# Shaping a helical binder for a nitroreductase

A tryptophan sits at one end of our site, offering a broad ring to lean on and a ring NH to hydrogen-bond with. It belongs to our target, a nitroreductase from Actinomycetes, and facing it is a 71-residue, two-helix minibinder. Every structure and outcome here is a computer prediction, untested by experiment.

Here is the target: MNLSPAHLGARLLQDRRSARAPIWLFRHGLGWLFGGRVLLLEHVGRKSGEPRFVCLELVERPEPDALVIVSGFGRRAQWYRNLEAEPRCHVSIGTRRRVPALARFLSAEESAETLGRYATEHPRAWQQLRGVIEEAVGHEVAGLPMVRLDLLPERT

And here is the starting binder: MDPFEKELEKLISKPIERLSETLEELREIGDGDGEIRKRLIREAFKIADQLFTFMAMYLERAQEQDDEDDQ

Backbone model:
Amino acid sequence: MNLSPAHLGARLLQDRRSARAPIWLFRHGLGWLFGGRVLLLEHVGRKSGEPRFVCLELVERPEPDALVIVSGFGRRAQWYRNLEAEPRCHVSIGTRRRVPALARFLSAEESAETLGRYATEHPRAWQQLRGVIEEAVGHEVAGLPMVRLDLLPERT
Amino acid sequence: MDPFEKELEKLISKPIERLSETLEELREIGDGDGEIRKRLIREAFKIADQLFTFMAMYLERAQEQDDEDDQ
Repeated sequence: MNLSPAHLGARLLQDRRSARAPIWLFRHGLGWLFGGRVLLLEHVGRKSGEPRFVCLELVERPEPDALVIVSGFGRRAQWYRNLEAEPRCHVSIGTRRRVPALARFLSAEESAETLGRYATEHPRAWQQLRGVIEEAVGHEVAGLPMVRLDLLPERT
Repeated sequence: MDPFEKELEKLISKPIERLSETLEELREIGDGDGEIRKRLIREAFKIADQLFTFMAMYLERAQEQDDEDDQ
């Protein structure tokens, strides 16, 4: 059972320092390695006022300048609460770096509709991930909170 | 490791193994049957897409624990 690809992947995940490497990659202009499937959110700490960083999956891109993300931990996620307090943020995705953005919180109906489309487009991931989320939050995943990030135009 | 990260690790290991197997099949078939090659490439992309989702959720959890002092 040694040296299998699965064992190597598991060992990398257990190393907390490697979990922060993607933030470093984005901040150094290497975010294109994630192909637009993962973005870097720069959000403002609600008590400290300090910039904070988290890597999130792009759930949906309904328009070129609109990105939808989801909290897999529900409303308790720190980035979610920080955006509630200060919706102005920055997004790095693909080759774009620190694009100013404004957060809009989806209604429960909007979130459920988006989740339905996500589940249709990613059925393998959703089938397995749903159970993990339900176990972690202790209830059904209906109404996972989602946020739309509207990328602001750059002045030229 | 918290329980959520632990469950995500379990979700990640199997697709990694399946991807490795798919890539080995691609290597073994070489320039062979073009239809089989196309199916294997498409399957590899689907597995990679699944891995991106699981990895992103793992990263969200692991990175969020470092921001606890913002409560």

The binder's second helix runs across the site, from the target's Arg124 and Arg37 to that tryptophan, Trp79. In each round we change the binder and compare it with the template, our best design so far.

## The end of the second helix

Predicted affinity with isoleucine in place of Gln65 turns out higher. The glutamine hydrogen-bonds to the target's Arg16, whereas isoleucine only grazes it. Elsewhere, binder Met57 gains contact with target Phe73, but the contacts offer no clear explanation. This variant becomes the template.

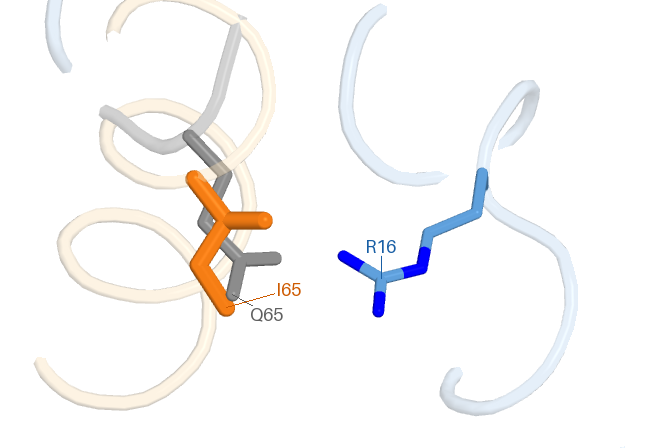
Isoleucine in place of Gln65 beside Arg16, with the old side chain gray, the new one orange and target residues blue. In every panel, a dashed line is a polar contact in that particular model; a bond that most other predictions lack is treated as absent in the text.

If the binder is given tryptophan in place of Gln50, leucine in place of Phe54, glutamine in place of Asp66 and leucine in place of Gln71, it is expected to bind far worse. No reliable pose emerges. In the template, Gln50 and Phe54 lie against the target helix carrying Ala125, and Asp66 pairs with target Arg20. Added bulk or lost charge could be responsible.

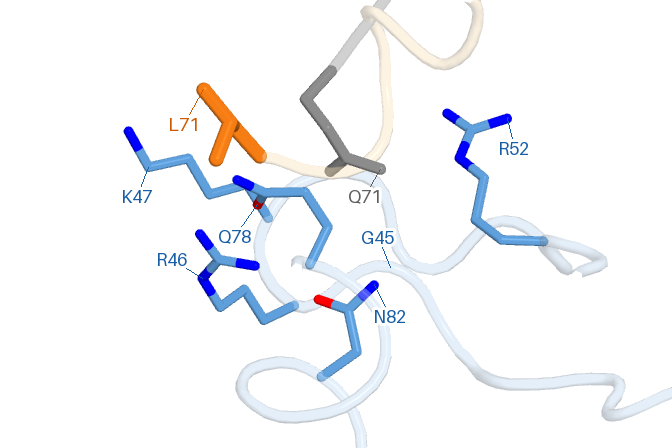
Leucine in place of Gln71, with target Arg46, Lys47, Arg52 and Gln78.

With tyrosine in place of Met55, glutamine in place of Glu60 and arginine in place of Glu64, predicted binding is reduced, and the pose is uncertain. Both glutamates hydrogen-bond to the target's Trp79, Glu64 through that residue's backbone. Arginine cannot accept such bonds, which may contribute.

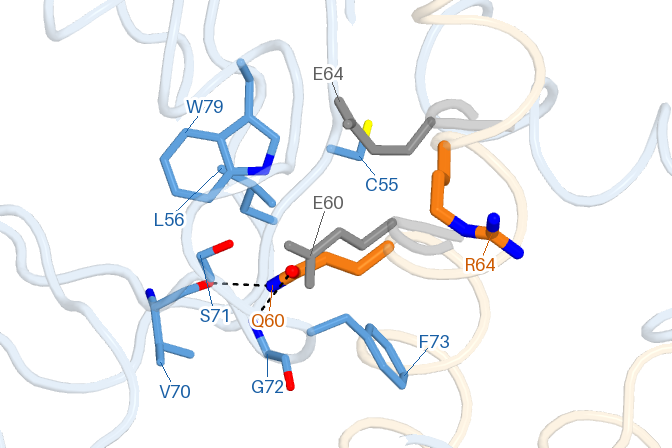
Glutamine in place of Glu60 and arginine in place of Glu64, with target Leu56, Phe73 and Trp79.

## Along the central groove

Next we assess glutamate in place of Gln50, tyrosine in place of Met55 and arginine in place of Glu68; this variant is predicted to bind more strongly than the template. Glu50 turns a packing contact with target Arg124 into a salt bridge. Tyr55 keeps methionine's contact with target Phe34, and its broad ring also reaches Leu13 and Pro22. Arg68 finds no lasting partner. We carry all three forward, and the tyrosine now looks an unlikely culprit for the previous round.

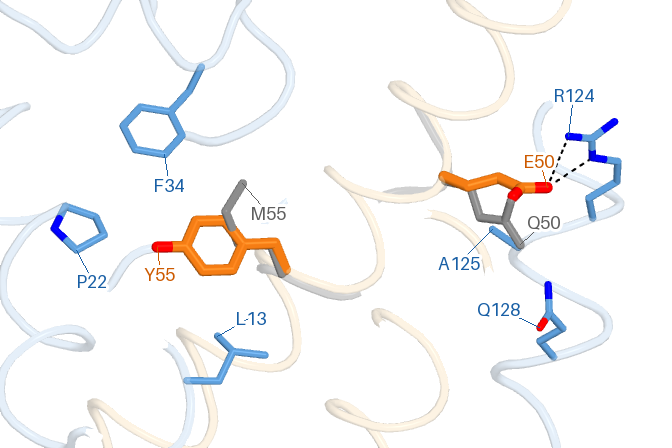
Glutamate in place of Gln50 and tyrosine in place of Met55, with target Leu13, Pro22, Phe34 and Arg124.

For arginine in place of Glu43, proline in place of Ala62 and asparagine in place of Asp66, computed affinity is severely compromised. The binder has no dependable placement. These changes remove the acids paired with target Arg124 and Arg16, and proline tends to break a helix, so we have several suspects.

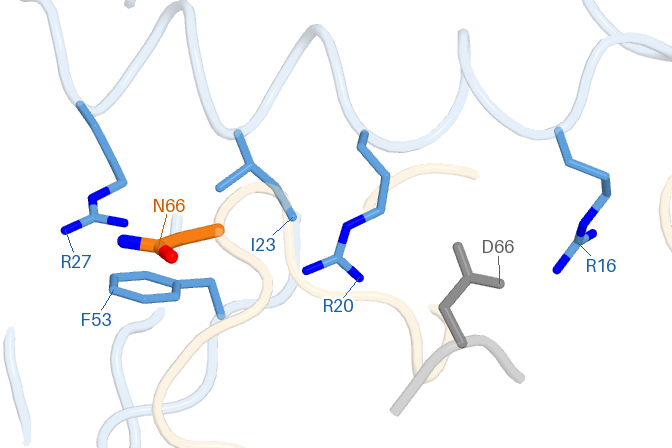
Asparagine in place of Asp66, laid onto the template's pose, with target Arg16 and Arg20.

Predicted affinity with aspartate in place of Glu60 turns out far lower. No convincing pose remains, and this time only one residue differs. Glu60 rests against the target's Leu56 and Phe73 while hydrogen-bonding to Trp79 and the Gly72 backbone. Aspartate keeps the charge but is one carbon shorter, so reach probably matters.

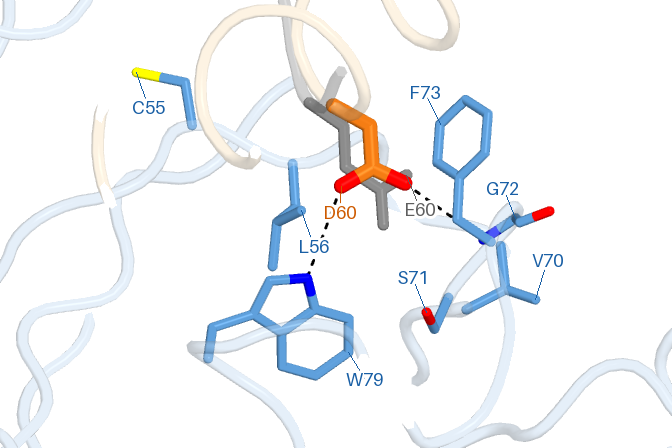
Aspartate in place of Glu60, with target Leu56, Gly72, Phe73 and Trp79.

Give the binder threonine in place of Leu8, aspartate in place of Glu9, isoleucine in place of Met57 and arginine in place of Asp66, and it is expected to bind much worse. Thr8 hardly reaches target Val132, and Asp9 loses the hydrogen bond to Gln14. Branched Ile57 keeps the target's Phe73 and Leu129 but misses Gly72 and Ile133. Arg66 trades a salt bridge with target Arg16 for likely repulsion from Arg20.

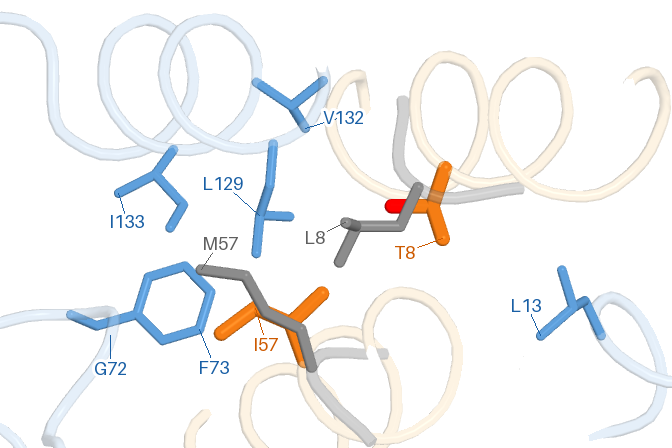
Isoleucine in place of Met57 and threonine in place of Leu8, with target Phe73, Leu129, Val132 and Ile133.

With leucine in place of Phe4, asparagine in place of Glu43, glutamine in place of Ala56 and methionine in place of Glu64, modelled binding is sharply reduced. The pose is unresolved. We remove a ring from beside target Phe73, and acids from beside Arg124 and Trp79. Glutamine may also crowd the spot where little Ala56 meets target Val38 and Glu57.

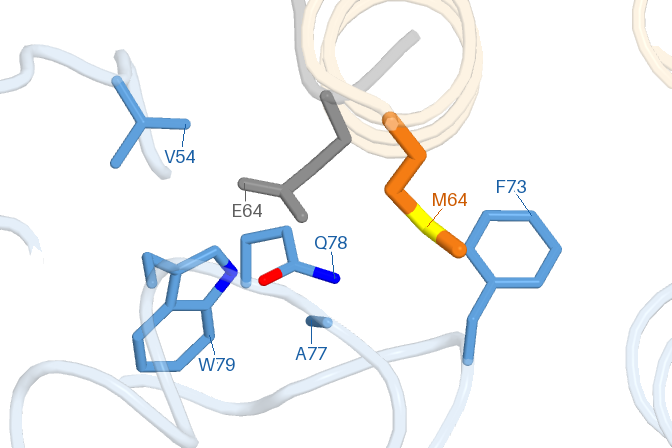
Methionine in place of Glu64, with target Ala77, Gln78 and Trp79.

Now we assess glutamine in place of Glu5, methionine in place of Ile16, leucine in place of Glu60 and aspartate in place of Glu64; predicted binding is far weaker than the template's. Again we have no trustworthy pose. Leucine cannot make Glu60's hydrogen bonds, aspartate may fall short of the target backbone, and Gln5 lacks the charge that pairs with target Arg16.

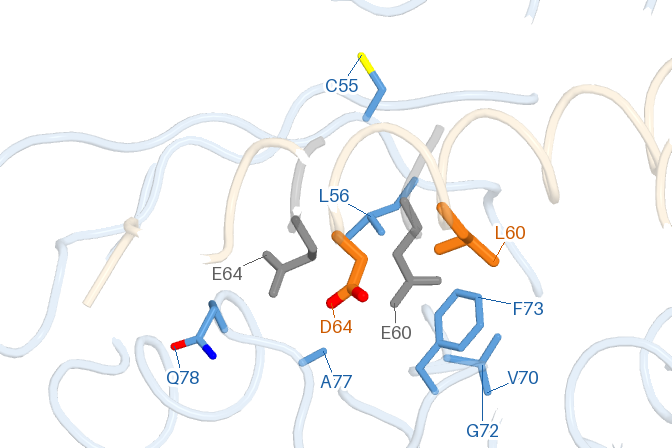
Leucine in place of Glu60 and aspartate in place of Glu64, with target Leu56, Phe73 and Gln78.

For isoleucine in place of Leu11, valine in place of Lys46, proline in place of Glu64 and leucine in place of Asp70, computed affinity is badly compromised. Ile11 shifts from target Leu129 to Val132, and position 46 still only brushes Arg124. The likelier costs are Pro64, which gives up the bonds to the target's Gln78 and Trp79 backbone, and Leu70, which loses the salt bridge to Arg52.

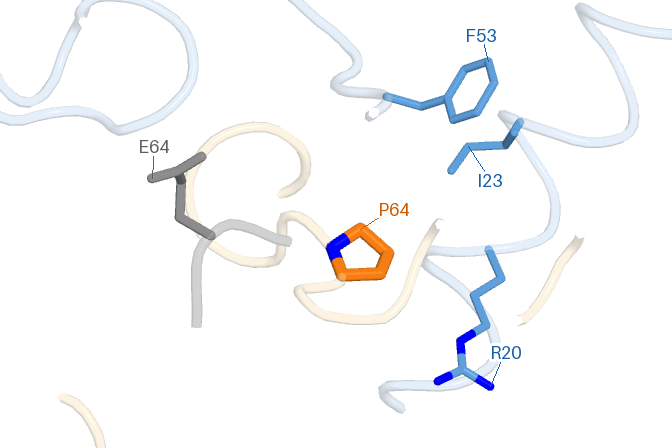
Proline in place of Glu64, with the old binder laid onto the new pose, beside target Arg20, Ile23 and Phe53.

## Where the two helices meet the target

Predicted affinity with aspartate in place of Met1, phenylalanine in place of Leu8, aspartate in place of Ile12 and leucine in place of Ala56 turns out far lower. The binder finds no settled position. Asp12 puts a charge where isoleucine covers target Leu13, while Phe8 and Leu56 add bulk near target Val132 and Val38, respectively. Any of these could hurt.

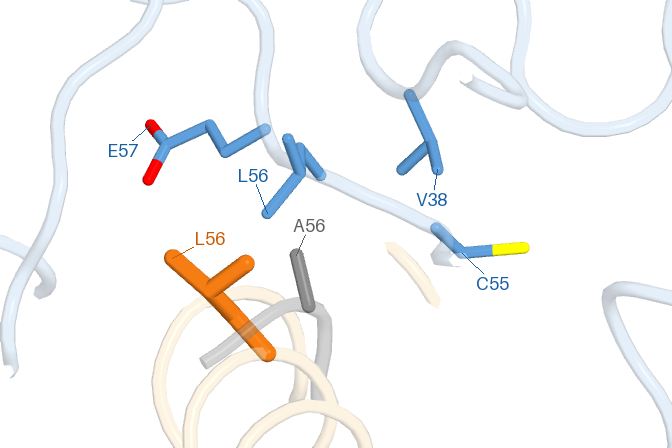
Leucine in place of Ala56, with target Val38, Cys55, Leu56 and Glu57.

If the binder is given leucine in place of Arg61, it is expected to bind worse. Both side chains lie against target Phe73. Arginine can offer a ring a cation–π interaction, but the contacts here do not establish the cause. Elsewhere, binder Met57 loses touch with target Ile133.

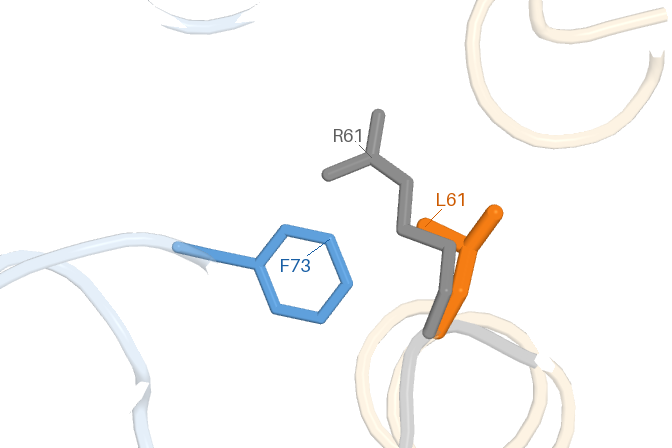
Leucine in place of Arg61, beside target Phe73.

With tyrosine in place of Glu5, glutamine in place of Glu17, arginine in place of Lys46 and alanine in place of Glu60, modelled binding is greatly reduced. No credible pose appears. Tyrosine cannot keep the salt bridge to target Arg16, and alanine can neither reach nor hydrogen-bond to Trp79, consistent with our earlier shortening of Glu60.

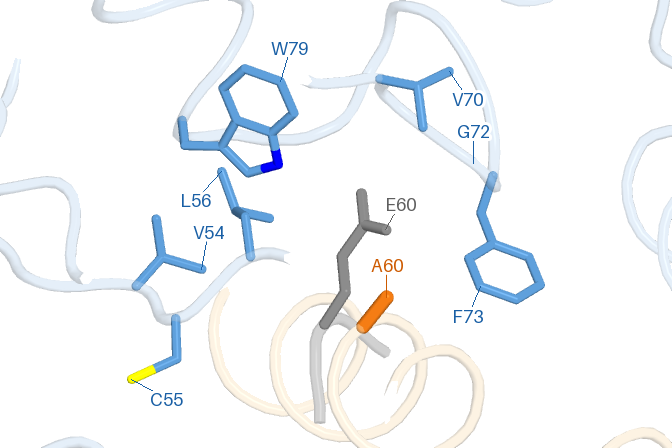
Alanine in place of Glu60, with target Leu56, Gly72, Phe73 and Trp79.

We then assess serine in place of Thr53, tyrosine in place of Phe54 and valine in place of Arg61; this variant is predicted to bind about as strongly as the template. Serine keeps the hydrogen bonds to target Arg37 and Glu57 and adds one to Tyr118. Tyr54 and Val61 keep their predecessors' partners, so Arg61 seems replaceable in this company. We keep the template.

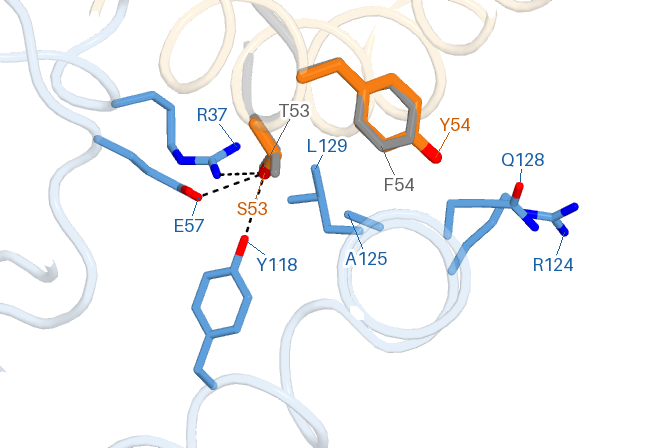
Serine in place of Thr53 and tyrosine in place of Phe54, with target Arg37, Glu57, Tyr118 and Leu129.

For aspartate in place of Glu7, threonine in place of Ser13 and methionine in place of Lys46, computed affinity is essentially unaltered. Asp7 leaves target Val132 and sits near the like charge of Glu135, Met46 settles against Arg124, and position 13 stays peripheral. Small gains and losses may cancel, and the template stands.

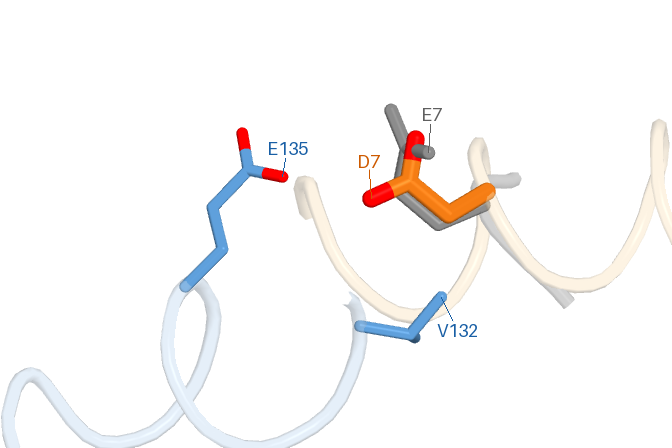
Aspartate in place of Glu7, with target Val132 and Glu135.

Predicted affinity with glutamine in place of Glu7, arginine in place of Glu9, serine in place of Thr53 and leucine in place of Phe54 turns out higher. Gln7 keeps the contact with target Val132 without bringing an acid near Glu135. Arg9 hydrogen-bonds to the target's Leu13 backbone, where glutamate bonded to Gln14. Ser53 again adds target Tyr118, while Leu54 retains only Leu129. The gain comes even though binder Glu50 loses its salt bridge and Glu60 its bond to target Gly72. We cannot credit any one change, and all four enter the template.

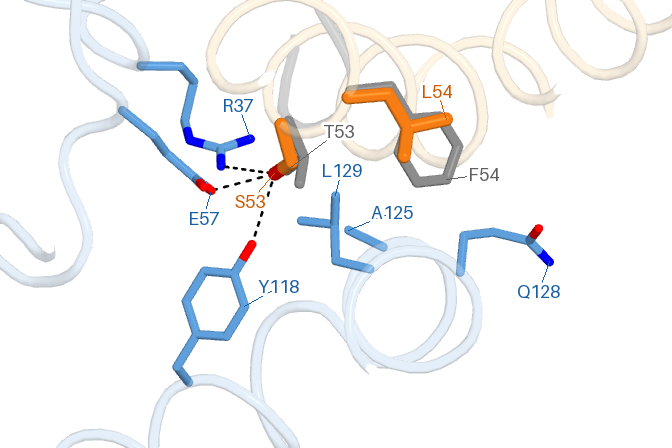
Serine in place of Thr53 and leucine in place of Phe54, with target Arg37, Glu57, Tyr118 and Leu129.

## The hydrophobic flanks

Give the binder phenylalanine in place of Ile12, glycine in place of Leu23 and proline in place of Glu60, and it is expected to bind far worse. Its placement is uncertain. Phenylalanine may crowd target Leu13, glycine has no side chain to cover Pro5, and proline sacrifices the bond to Trp79 while probably distorting the helix.

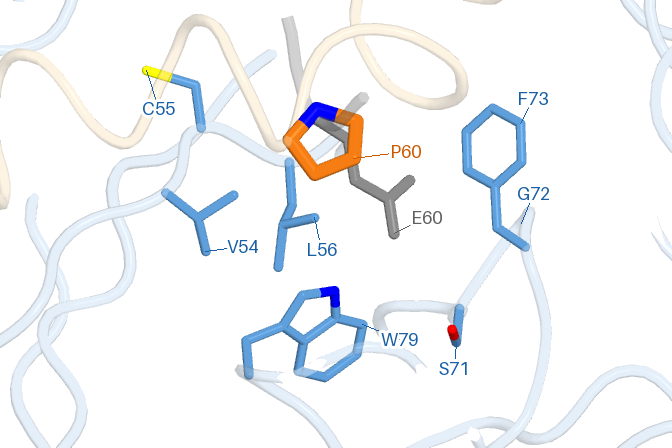
Proline in place of Glu60, laid onto the template's pose, with target Leu56, Phe73 and Trp79.

With aspartate in place of Glu5, phenylalanine in place of Tyr58 and methionine in place of Arg61, modelled binding is strongly reduced. Asp5 still pairs with target Arg16 and Met61 still meets Phe73, but the ring at 58 moves from Leu13 to Gln14. Binder Tyr55 also loses target Phe34, and Glu64 its bond to the Trp79 backbone, suggesting a disturbance that spreads.

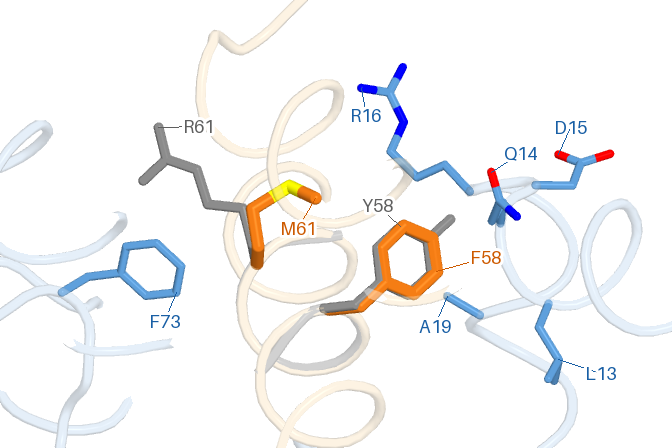
Phenylalanine in place of Tyr58 and methionine in place of Arg61, with target Leu13, Gln14 and Phe73.

We assess arginine in place of Leu8, threonine in place of Leu11 and isoleucine in place of Leu59; predicted binding is far weaker than the template's. Arg8 leaves target Val132 to hydrogen-bond with the backbone of Leu13 and Gln14. Thr11 touches target Gln128 and Val132, and Ile59 keeps leucine's partners. New hydrogen bonds may not repay the loss of two hydrophobic side chains from the first helix.

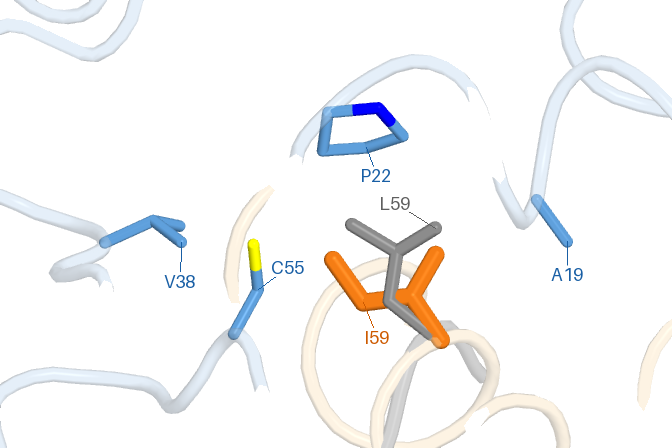
Isoleucine in place of Leu59, with target Ala19, Pro22 and Cys55.

## The whole interface

Our best design is the template that gains Gln7, Arg9, Ser53 and Leu54 on top of Glu50, Tyr55, Ile65 and Arg68. It is predicted to bind far better than the start, with a confidently modelled interface.

Here is its sequence: MDPFEKQLRKLISKPIERLSETLEELREIGDGDGEIRKRLIREAFKIADELFSLYAMYLERAQEIDDRDDQ

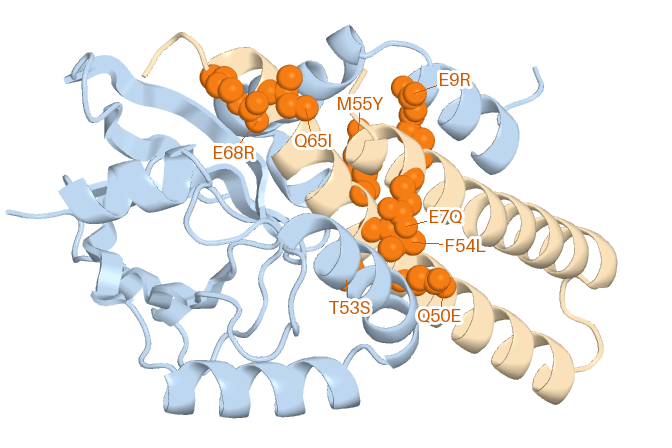
The final complex, with the target pale blue, the binder pale orange and side chains that differ from the start as orange spheres.

So what does this target want? The predictions favor a full-length glutamate at binder position 60, reaching target Trp79; that is our clearest single-residue lesson. Mostly from combined changes, they also favor Glu64 against the target's Gln78 and Trp79 backbone, a small hydroxyl at 53 among Arg37, Glu57 and Tyr118, and acids at 5, 43 and 66 facing Arg16 and Arg124. Binder Asp49 pairs with target Arg37, though we never vary it.

Around these polar anchors, the favored binder keeps hydrophobic residues at 4, 8, 11 and 12, tyrosines at 55 and 58, a small alanine at 56 and a flexible methionine at 57. The predictions caution against shortening Glu60, stripping acids from beside the target's arginines, putting charges on the first helix's hydrophobic face and inserting proline into the second helix.